# Reading a nanobody's interface with a SpoIIAA-like protein

Our starting design is a 126-residue nanobody set against a SpoIIAA-like protein from Pontibacter. Every structure and binding outcome here is computed; none has been measured.

Target: MVISDSSYALVTYLKEADVLSISWKLKPDTDQFRNLYWQVLQFVKTNPKICYYSTDISRIGPFDAEQEIWLSREYYPQVSDIIGVDIYAAVIFSEGHFKALVNNYIASQLLPVHDFIHFNYFTDKAEAMDWLLYMQKGQDLAMVAKS

Starting design: QVQLVETGGGLVQPGGSLRLSCTASGFTFRDLFSNWVRQAPGKGLEWLSGILANTGRTYYADSVKGRFTISRDNAKNTLYLQMNSLQPDDTAVYFCAKLGEEYDEELNEILRRFYWGQGTQVTVSS

In silico complex, binder last:
């Protein structure tokens, strides 16, 4: 099911996999970035049982520091309030992400992790989906270990 | 806090080999991905190699492909770079750089951060 399809991103809910997928096409400006996540938040409000997420940044590279700070401080807490349980987020990136992180991106020192979000990183989309399926089978144990 | 310490640098003749080690100290719940980078005198940072913690997949810059091998020992929390066929233009300070999640006891939170070591000097010269 397509939730949003713009010049800069495609957002789909993969019902059979129970995964909300964001595929970035072009680097967004601030308004485009926040508007996409606001649309995702509205969908999550009506579907609060979705705990498995995929974000493909392989075409655009890492988000800038302001975008990551906004996600961490403004967006993720709202998602947590709605869903109420841990979520799993696969980030799909390219070999260029390693280079971009080294050459142009230092914002990692500014990003606290939210303990309800379990990130993992992949350069192969099929491996990312396999991991999300694996976590679905073991989700109860991961949720108990957090408390 | 996680601290990264590189070792294994030194002086080597052209054609020689070195193995660099990067050991993390402090607490890391999960390593996510790790890299080797270098900075030659008067130059910018150059990414050399990366490894994904979850799959073990490795990636190399063209300048080092076939000569350098990245590897990791999870039990020792140590990242390695085996460097073979070294040439004078491999002379640089070599850094390990990691994205990881750590438990911060003061904040009682998990922190996702990108960590850098202090670097180790590699000099290739006759």
């Amino acid at each position: 099911m397509v939730i949003s399809d713009s010049s800069y991103a495609l957002v789909t809910y993969l019902k059979e996999a129970d995964v909300l997928s964001i595929s970035w096409k072009l680097k967004p400006d601030t308004d485009q970035f926040r508007n996409l996540y606001w649309q995702v938040l509205q969908f999550v409000k009506t579907n609060p049982k979705i705990c498995y997420y995929s974000t493909d940044i392989s075409r655009i590279g890492p988000f800038d520091a302001e975008q990551e700070i906004w996600l961490s401080r403004e967006y993720y807490p709202q998602v947590s309030d709605i869903i109420g349980v841990d979520i799993y987020a696969a980030v799909i990136f390219s070999e260029g992400h390693f280079k971009a992180l080294v050459n142009n991106y230092i914002a990692s020192q500014l990003l606290p992790v939210h303990d309800f979000i379990h990130f993992n990183y992949f350069t192969d989309k099929a491996e990312a989906m396999d991991w999300l399926l694996y976590m679905q089978k073991g989700q109860d144990l991961a949720m108990v270990a957090k408390s | 806090q996680v601290q990264l310490v590189e070792t294994g640098g030194g002086l080597v003749q052209p054609g020689g080999s070195l193995r660099l080690s990067c050991t993390a100290s402090g607490f890391t719940f999960r390593d996510l991905f790790s890299n080797w980078v270098r900075q030659a005198p008067g130059k910018g940072l150059e990414w050399l190699s990366g490894i994904l913690a979850n799959t073990g997949r490795t990636y190399y810059a063209d300048s080092v492909k076939g000569r350098f091998t990245i590897s990791r020992d999870n039990a020792k929390n140590t990242l390695y770079l085996q460097m073979n066929s070294l040439q004078p233009d491999d002379t640089a300070v070599y850094f390990c750089a990691k994205l990881g999640e750590e438990y911060d006891e003061e904040l009682n939170e998990i922190l996702r951060r990108f960590y850098w070591g202090q670097g180790t000097q590699v000099t290739v010269s006759s």

Numbering runs sequentially along each chain rather than by an antibody scheme. In the binder's CDR1 loop, Phe33 nestles among target Phe98, Leu101 and Tyr121, while Arg30 hydrogen-bonds to the backbone of target Phe119. CDR2 lies along the target strand holding Asn120 and Phe122, and CDR3 follows the target loop around Val113. The binder's framework Trp47 leans on the target's Phe98 helix.

Each candidate is built from, and compared with, the best design so far, which we call the template.

## Around the target's Tyr121 and Phe98

Problem: True or false: the R112V candidate is predicted to bind less tightly than the template.

Solution: True, and by a wide predicted margin. Binder Arg112, in CDR3, forms a salt bridge with target Glu68, hydrogen-bonds to Tyr121 and rests against Val113 and Phe119. With valine, no reliable complex emerges, probably because this short, uncharged side chain cannot replace those polar links. Arg112 stays.

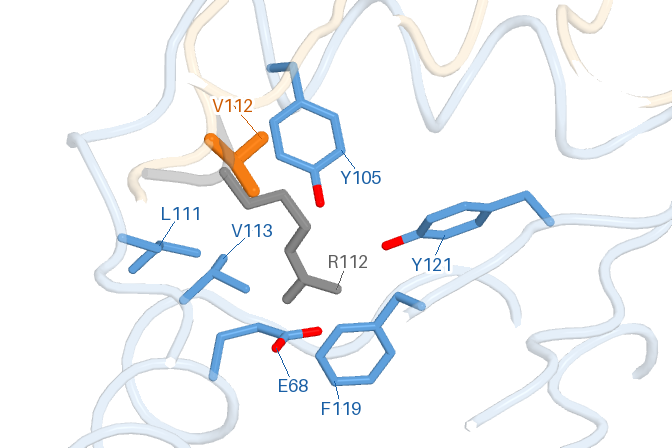
R112V beside target Glu68, Val113, Phe119 and Tyr121, with the old side chain gray, the new one orange and target residues blue. The close-ups each come from a single predicted structure, whose polar contacts are dashed; only those that persist from model to model count as bonds in the text.

Problem: Any binding penalty from S34D?

Solution: Yes, a large predicted penalty. Binder Ser34, in CDR1, has no lasting target contact, yet the aspartate version cannot be placed with confidence. Lost contacts do not explain this; perhaps the charge disturbs the nanobody's own fold. We keep serine.

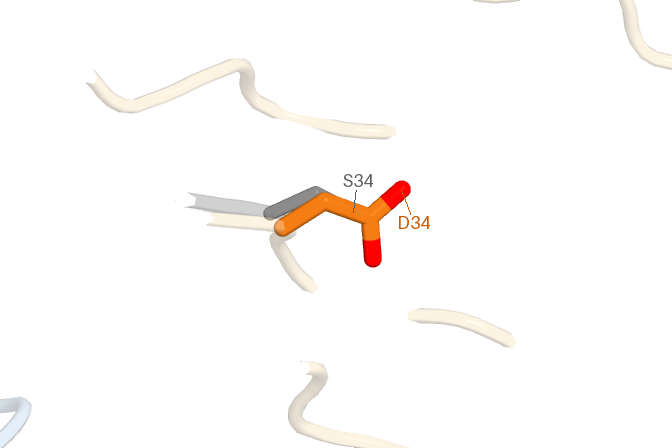
S34D, with no target residue near enough to draw.

Problem: Does F33L+Y59H+R112T bind the target more tightly than the template?

Solution: No, predicted binding is weaker. Binder Leu33 keeps target Phe98 but exchanges Leu101 and Tyr121 for Phe93. In CDR2, His59 keeps tyrosine's neighbours while shifting its hydrogen bond from target Thr123 to Glu95. Binder Thr112 loses arginine's polar links and only grazes target Val113 and Ile117. That echoes R112V, but the three mutations cannot be judged separately. None is kept.

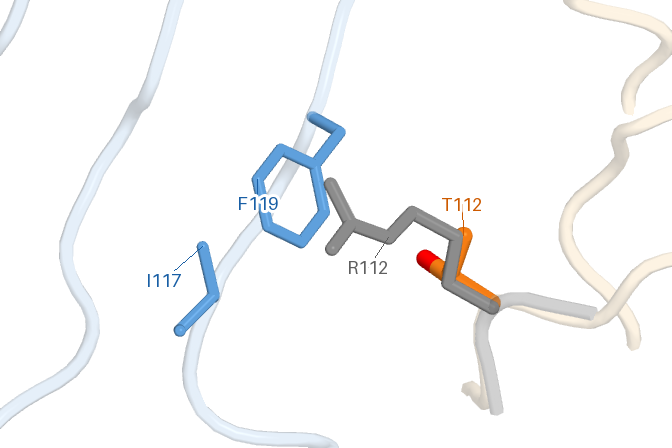
R112T near target Ile117 and Phe119, with the old binder laid onto the new pose.

Problem: Can I order R57K+Y59A without worrying about losing binding?

Solution: No, binding is expected to drop sharply. In the template's CDR2, Arg57 pairs with target Glu127, while Tyr59 covers target Glu95 and Phe98 and hydrogen-bonds to Thr123. Lysine preserves the charge and alanine removes the ring, but the candidate yields no trustworthy pose to show which change matters. The template stands.

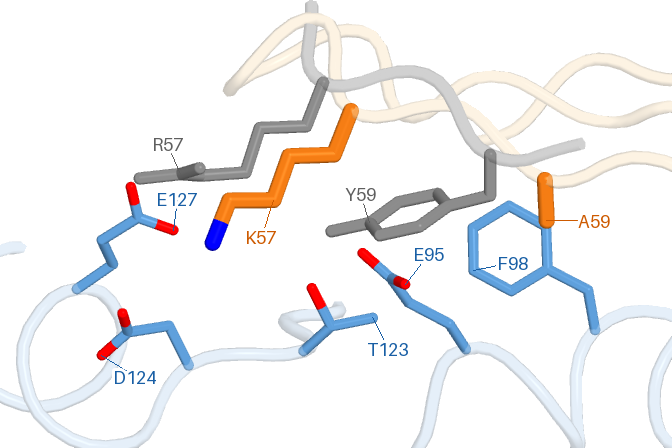
R57K+Y59A among target Glu95, Phe98, Thr123 and Glu127.

Problem: Would L99V be a step backward for this binder?

Solution: Yes, modelled binding worsens. Binder Leu99, in CDR3, touches target Tyr121, whereas the shorter valine meets Tyr105. Binder Arg112 also picks up Tyr105 and loses its salt bridge to target Glu68, which may be the real cost. L99V is dropped.

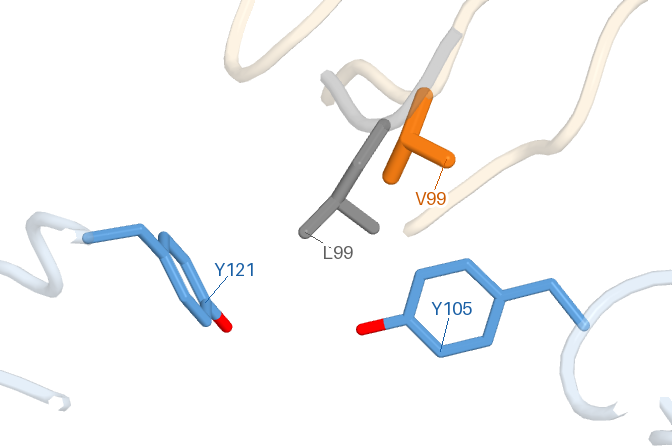
L99V with target Tyr105 and Tyr121.

## The target's strand and the loop leading into it

Problem: True or false: N54F+F114M binds less tightly than the template does.

Solution: False; it is predicted to bind more tightly. In CDR2, Phe54 gives up asparagine's hydrogen bonds to target Asn120 and the Tyr121 backbone, but still touches Asn120 and Phe122 and adds Trp131. In CDR3, Phe114 only brushes target Gln109, whereas flexible Met114 settles against Val102 and Tyr105. Added hydrophobic contact at either site could outweigh the losses, which include binder Asn35 leaving target Phe98 and binder Leu111 leaving target Pro112. Both mutations enter the template.

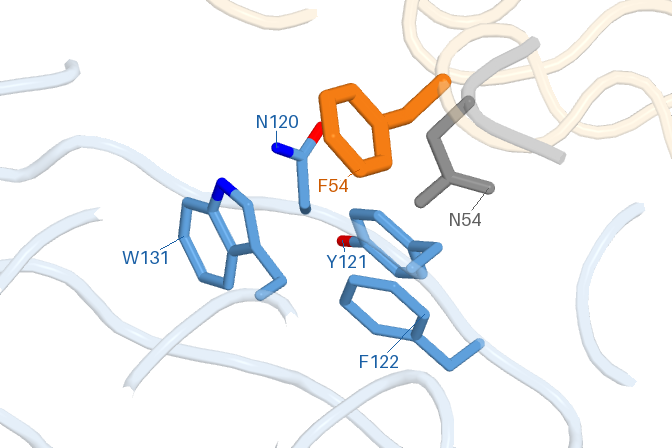
N54F with target Asn120, Tyr121, Phe122 and Trp131.

Problem: Does R30Y carry any binding penalty?

Solution: Yes, a penalty is predicted. Binder Arg30 hydrogen-bonds to target Asn120 and the Phe119 backbone, while tyrosine finds no stable partner. New CDR3 contacts with target Pro112 and Val113 do not make up the difference. The site appears to suit a long, flexible hydrogen-bond donor, and Arg30 remains.

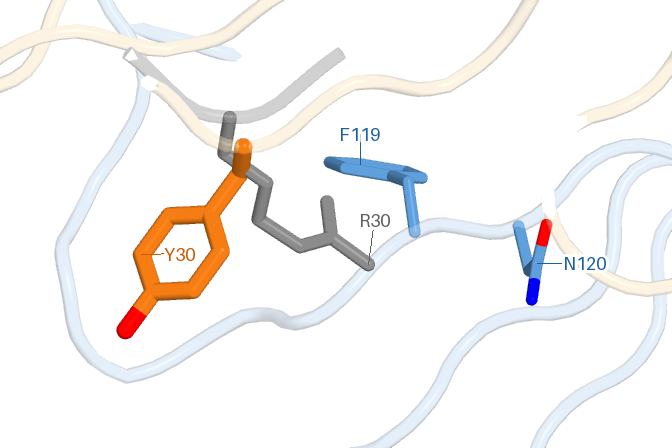
R30Y beside target Phe119 and Asn120.

Problem: Does the E101D candidate hold the target more tightly than the template?

Solution: Yes, computed binding is tighter. In CDR3, Glu101 hardly meets target Val113, but the shorter aspartate sits against it. Binder Phe29 gains target Asp115, and binder Glu109 forms a salt bridge with target Arg73. Binder Arg30 moves its hydrogen bonding to the backbone of target Ile117, and binder Leu99 leaves target Tyr121. The benefit may lie in this broader resettling. E101D is carried forward.

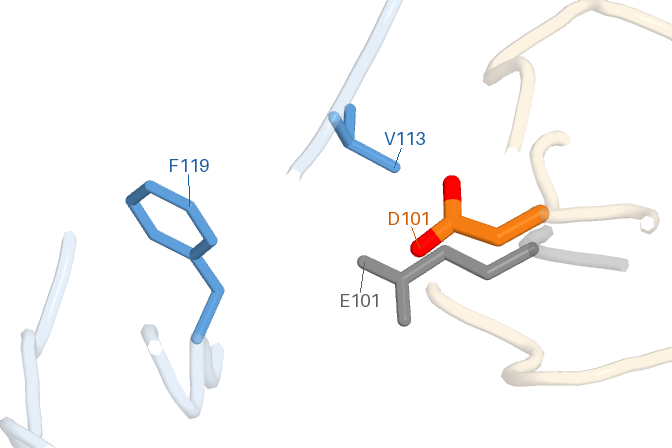
E101D with target Val113 and Phe119.

## CDR2 and CDR3 across the binding face

Problem: Can I order Y59A+I110Y and expect to keep binding?

Solution: Yes, binding is predicted to improve. Binder Ala59 loses target Thr123 but still meets Glu95 and Phe98. In CDR3, Tyr110 keeps isoleucine's backbone hydrogen bond to target Val113 and its contacts with Val113 and Asp115. Elsewhere, binder Arg112 gains a hydrogen bond to target Tyr121, binder Phe33 trades target Phe98 for Val102, and binder Arg57 lies less snugly on target Glu127. These contacts do not clearly explain the gain. Both mutations are kept, although Y59A belongs to an earlier losing pair.

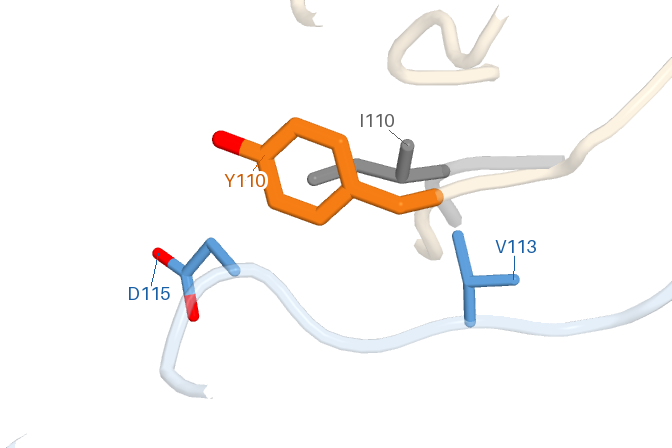
I110Y beside target Val113 and Asp115.

Problem: Would R57K+L99N+M114L set this binder back?

Solution: No, the prediction is a step forward. Binder Lys57 maintains the salt bridge to target Glu127, and binder Asn99 touches target Tyr105 as leucine does. Binder Leu114 leaves target Val102 and Tyr105 for Ile106, and its backbone hydrogen-bonds to Gln109. Binder Phe33 gains target Phe98 and Tyr105 while losing Leu101; binder Arg30 gains target Val113 but loses bonds to the His114 and Ile117 backbones. No single mutation can claim the credit, and all three join the template. It now holds both R57K and Y59A, so their earlier cost seems to depend on their surroundings.

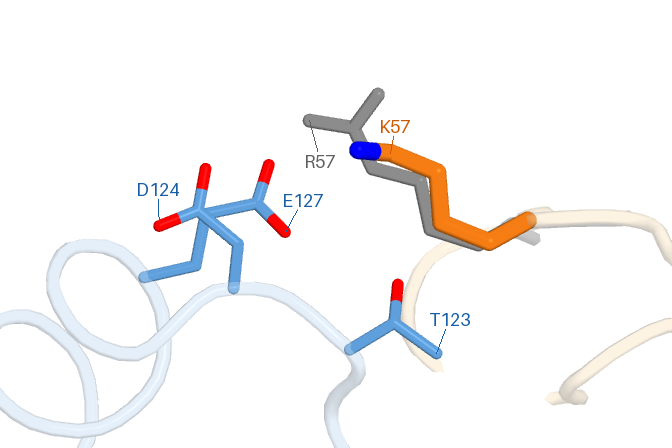
R57K near target Thr123, Asp124 and Glu127.

## The target's Tyr105 helix and its surroundings

Problem: True or false: L114Y loosens binding relative to the template.

Solution: False; predicted binding tightens. Binder Tyr114 retains target Ile106 and the backbone hydrogen bond to Gln109, and also lies against Val102, Tyr105 and Gln109. A broad ring plausibly covers this helix face better than leucine can. Binder Arg30 also gains hydrogen bonds to the backbones of target Val113, His114 and Ile117. We adopt L114Y.

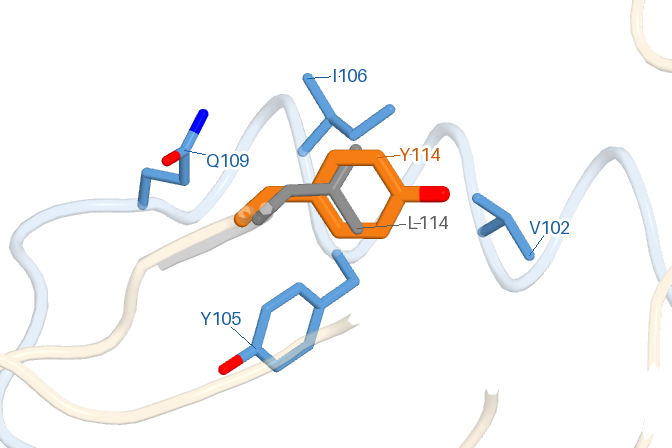
L114Y with target Val102, Tyr105, Ile106 and Gln109.

Problem: Any binding penalty from R30L+G50S+A59N?

Solution: Yes, a heavy one is predicted, and no convincing complex forms. Leucine's side chain cannot supply binder Arg30's hydrogen bonds to the target backbone. In CDR2, Gly50 skims target Phe98 and Ala59 rests on it, so serine and asparagine would add polar bulk beside that ring. Any of these could contribute, and all are discarded.

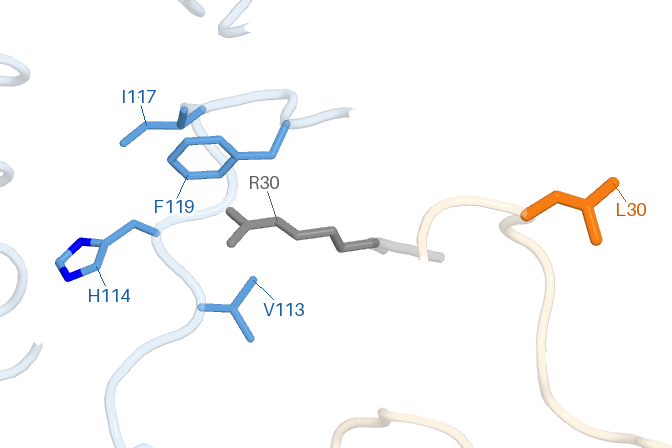
R30L near target Val113, His114, Ile117 and Phe119, with the candidate laid onto the template's pose.

Problem: Does the L111M candidate bind more tightly than the template?

Solution: No, modelled binding is far weaker. Binder Leu111, in CDR3, fits against target Leu110 and Pro112. Methionine keeps both and adds the target's own Leu111, while other CDR3 residues gain contacts too. However, binder Arg30 loses hydrogen bonds to the backbones of target Val113 and His114, and binder Gly100 loses its bond to target Tyr105. The longer side chain may nudge the loops out of alignment. Leucine stays.

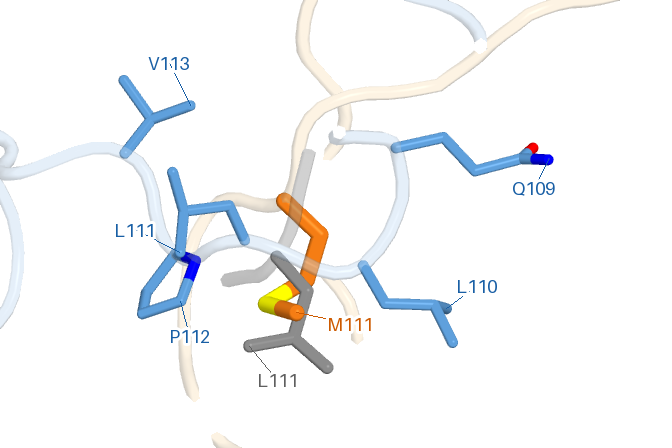
L111M beside the target loop from Gln109 to Val113.

Problem: Is K57L safe to order, as far as binding goes?

Solution: No, a steep drop is predicted. Binder Lys57 now only grazes target Phe98, Thr123 and Glu127. Leucine sits more firmly on the first two but offers no charge to complement Glu127. Binder Phe29 also loses target Asp115, and binder Arg30 again loses its bonds to target Val113 and His114. Charge may matter here, though lysine's faint contacts hardly explain so large an effect. We retain Lys57.

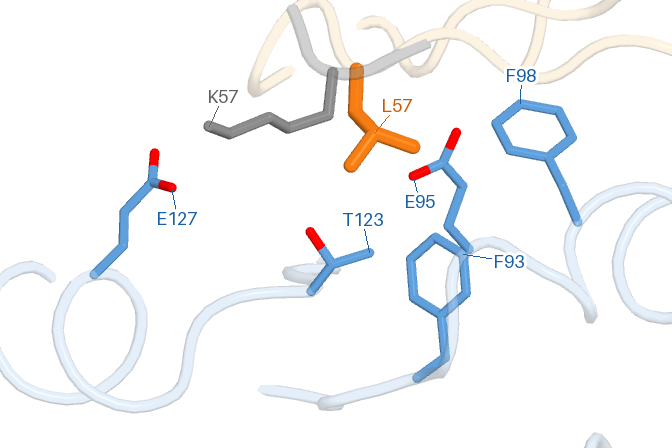
K57L among target Phe93, Glu95, Phe98, Thr123 and Glu127.

Problem: Would R112H+Y114Q be a step backward?

Solution: Yes, predicted binding worsens greatly. Binder Arg112 now pairs with target Glu68, hydrogen-bonds to Ser108 and joins backbone to backbone with target Leu110 and Leu111. Histidine is shorter and mostly neutral, while glutamine lacks the ring that binder Tyr114 spreads over the helix. Either loss could matter, and there is no dependable pose to inspect. Neither mutation is kept.

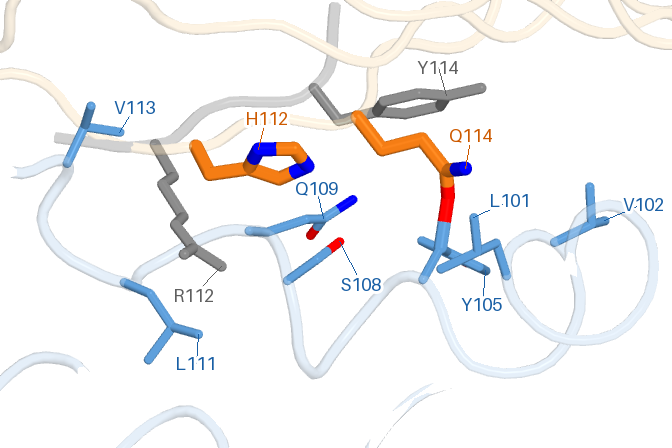
R112H+Y114Q with target Val102, Tyr105, Ser108, Gln109 and Leu111.

Problem: True or false: F54V+L111I+R113S binds less tightly than the template.

Solution: True; computed binding is much weaker. Binder Val54 keeps target Asn120 but loses Phe122 and Trp131, and binder Ile111 loses target Pro112. In CDR3, Ser113 lacks the backbone hydrogen bond that Arg113 makes to target Tyr105. Other CDR3 residues gain contacts, but binder Phe29 and Arg30 lose some of their hold on the target loop. Reduced coverage is a plausible cause, though no mutation is isolated. The template is unchanged.

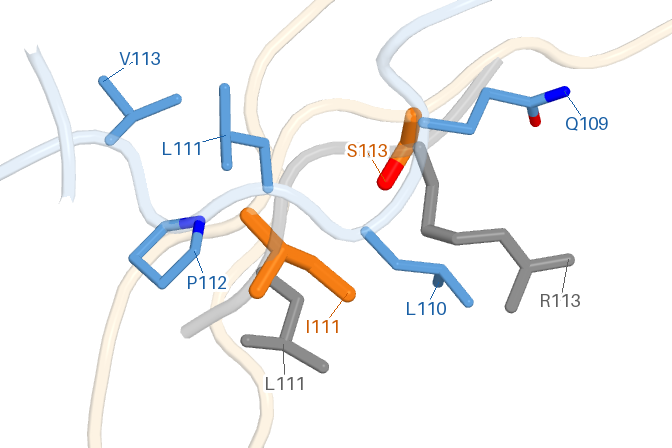
L111I+R113S beside target Gln109, Leu110, Leu111, Pro112 and Val113.

## The whole interface

The best design overall is the L114Y candidate, which differs from the start by N54F+R57K+Y59A+L99N+E101D+I110Y+F114Y. It is predicted to bind far better than the starting design, and its interface is modelled with confidence.

Final design: QVQLVETGGGLVQPGGSLRLSCTASGFTFRDLFSNWVRQAPGKGLEWLSGILAFTGKTAYADSVKGRFTISRDNAKNTLYLQMNSLQPDDTAVYFCAKNGDEYDEELNEYLRRYYWGQGTQVTVSS

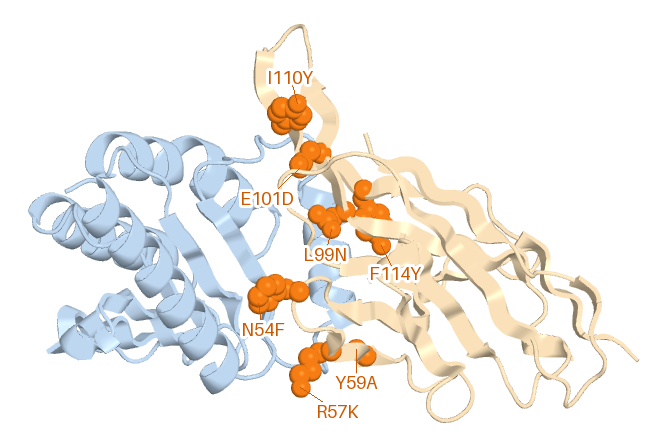
The final complex, with the target pale blue, the binder pale orange and side chains that differ from the start as orange spheres.

What does this target want? The predictions favor aromatic coverage of its hydrophobic surfaces: binder Phe33 among target Phe98, Tyr105 and Tyr121, binder Phe54 against target Phe122 and Trp131, and binder Tyr114 across the helix. Of these, only Tyr114 has the support of a single mutation.

They also favor two long, charged hydrogen-bond donors: binder Arg30 for the target backbone around Val113 to Ile117, and binder Arg112 for target Glu68 and Ser108. Binder positions 110 and 112 pair backbone to backbone with the target loop, with leucine preferred between them. Binder position 101 does better with aspartate than glutamate, and 57 appears to want a positive charge. Alanine at 59 and asparagine at 99 are accepted alongside other mutations.

On the binder, the predictions argue against replacing either of those arginines, placing aspartate at 34, or making 57 hydrophobic. They also caution against extra local contact, as with L111M, when it comes at the expense of backbone hydrogen bonds elsewhere.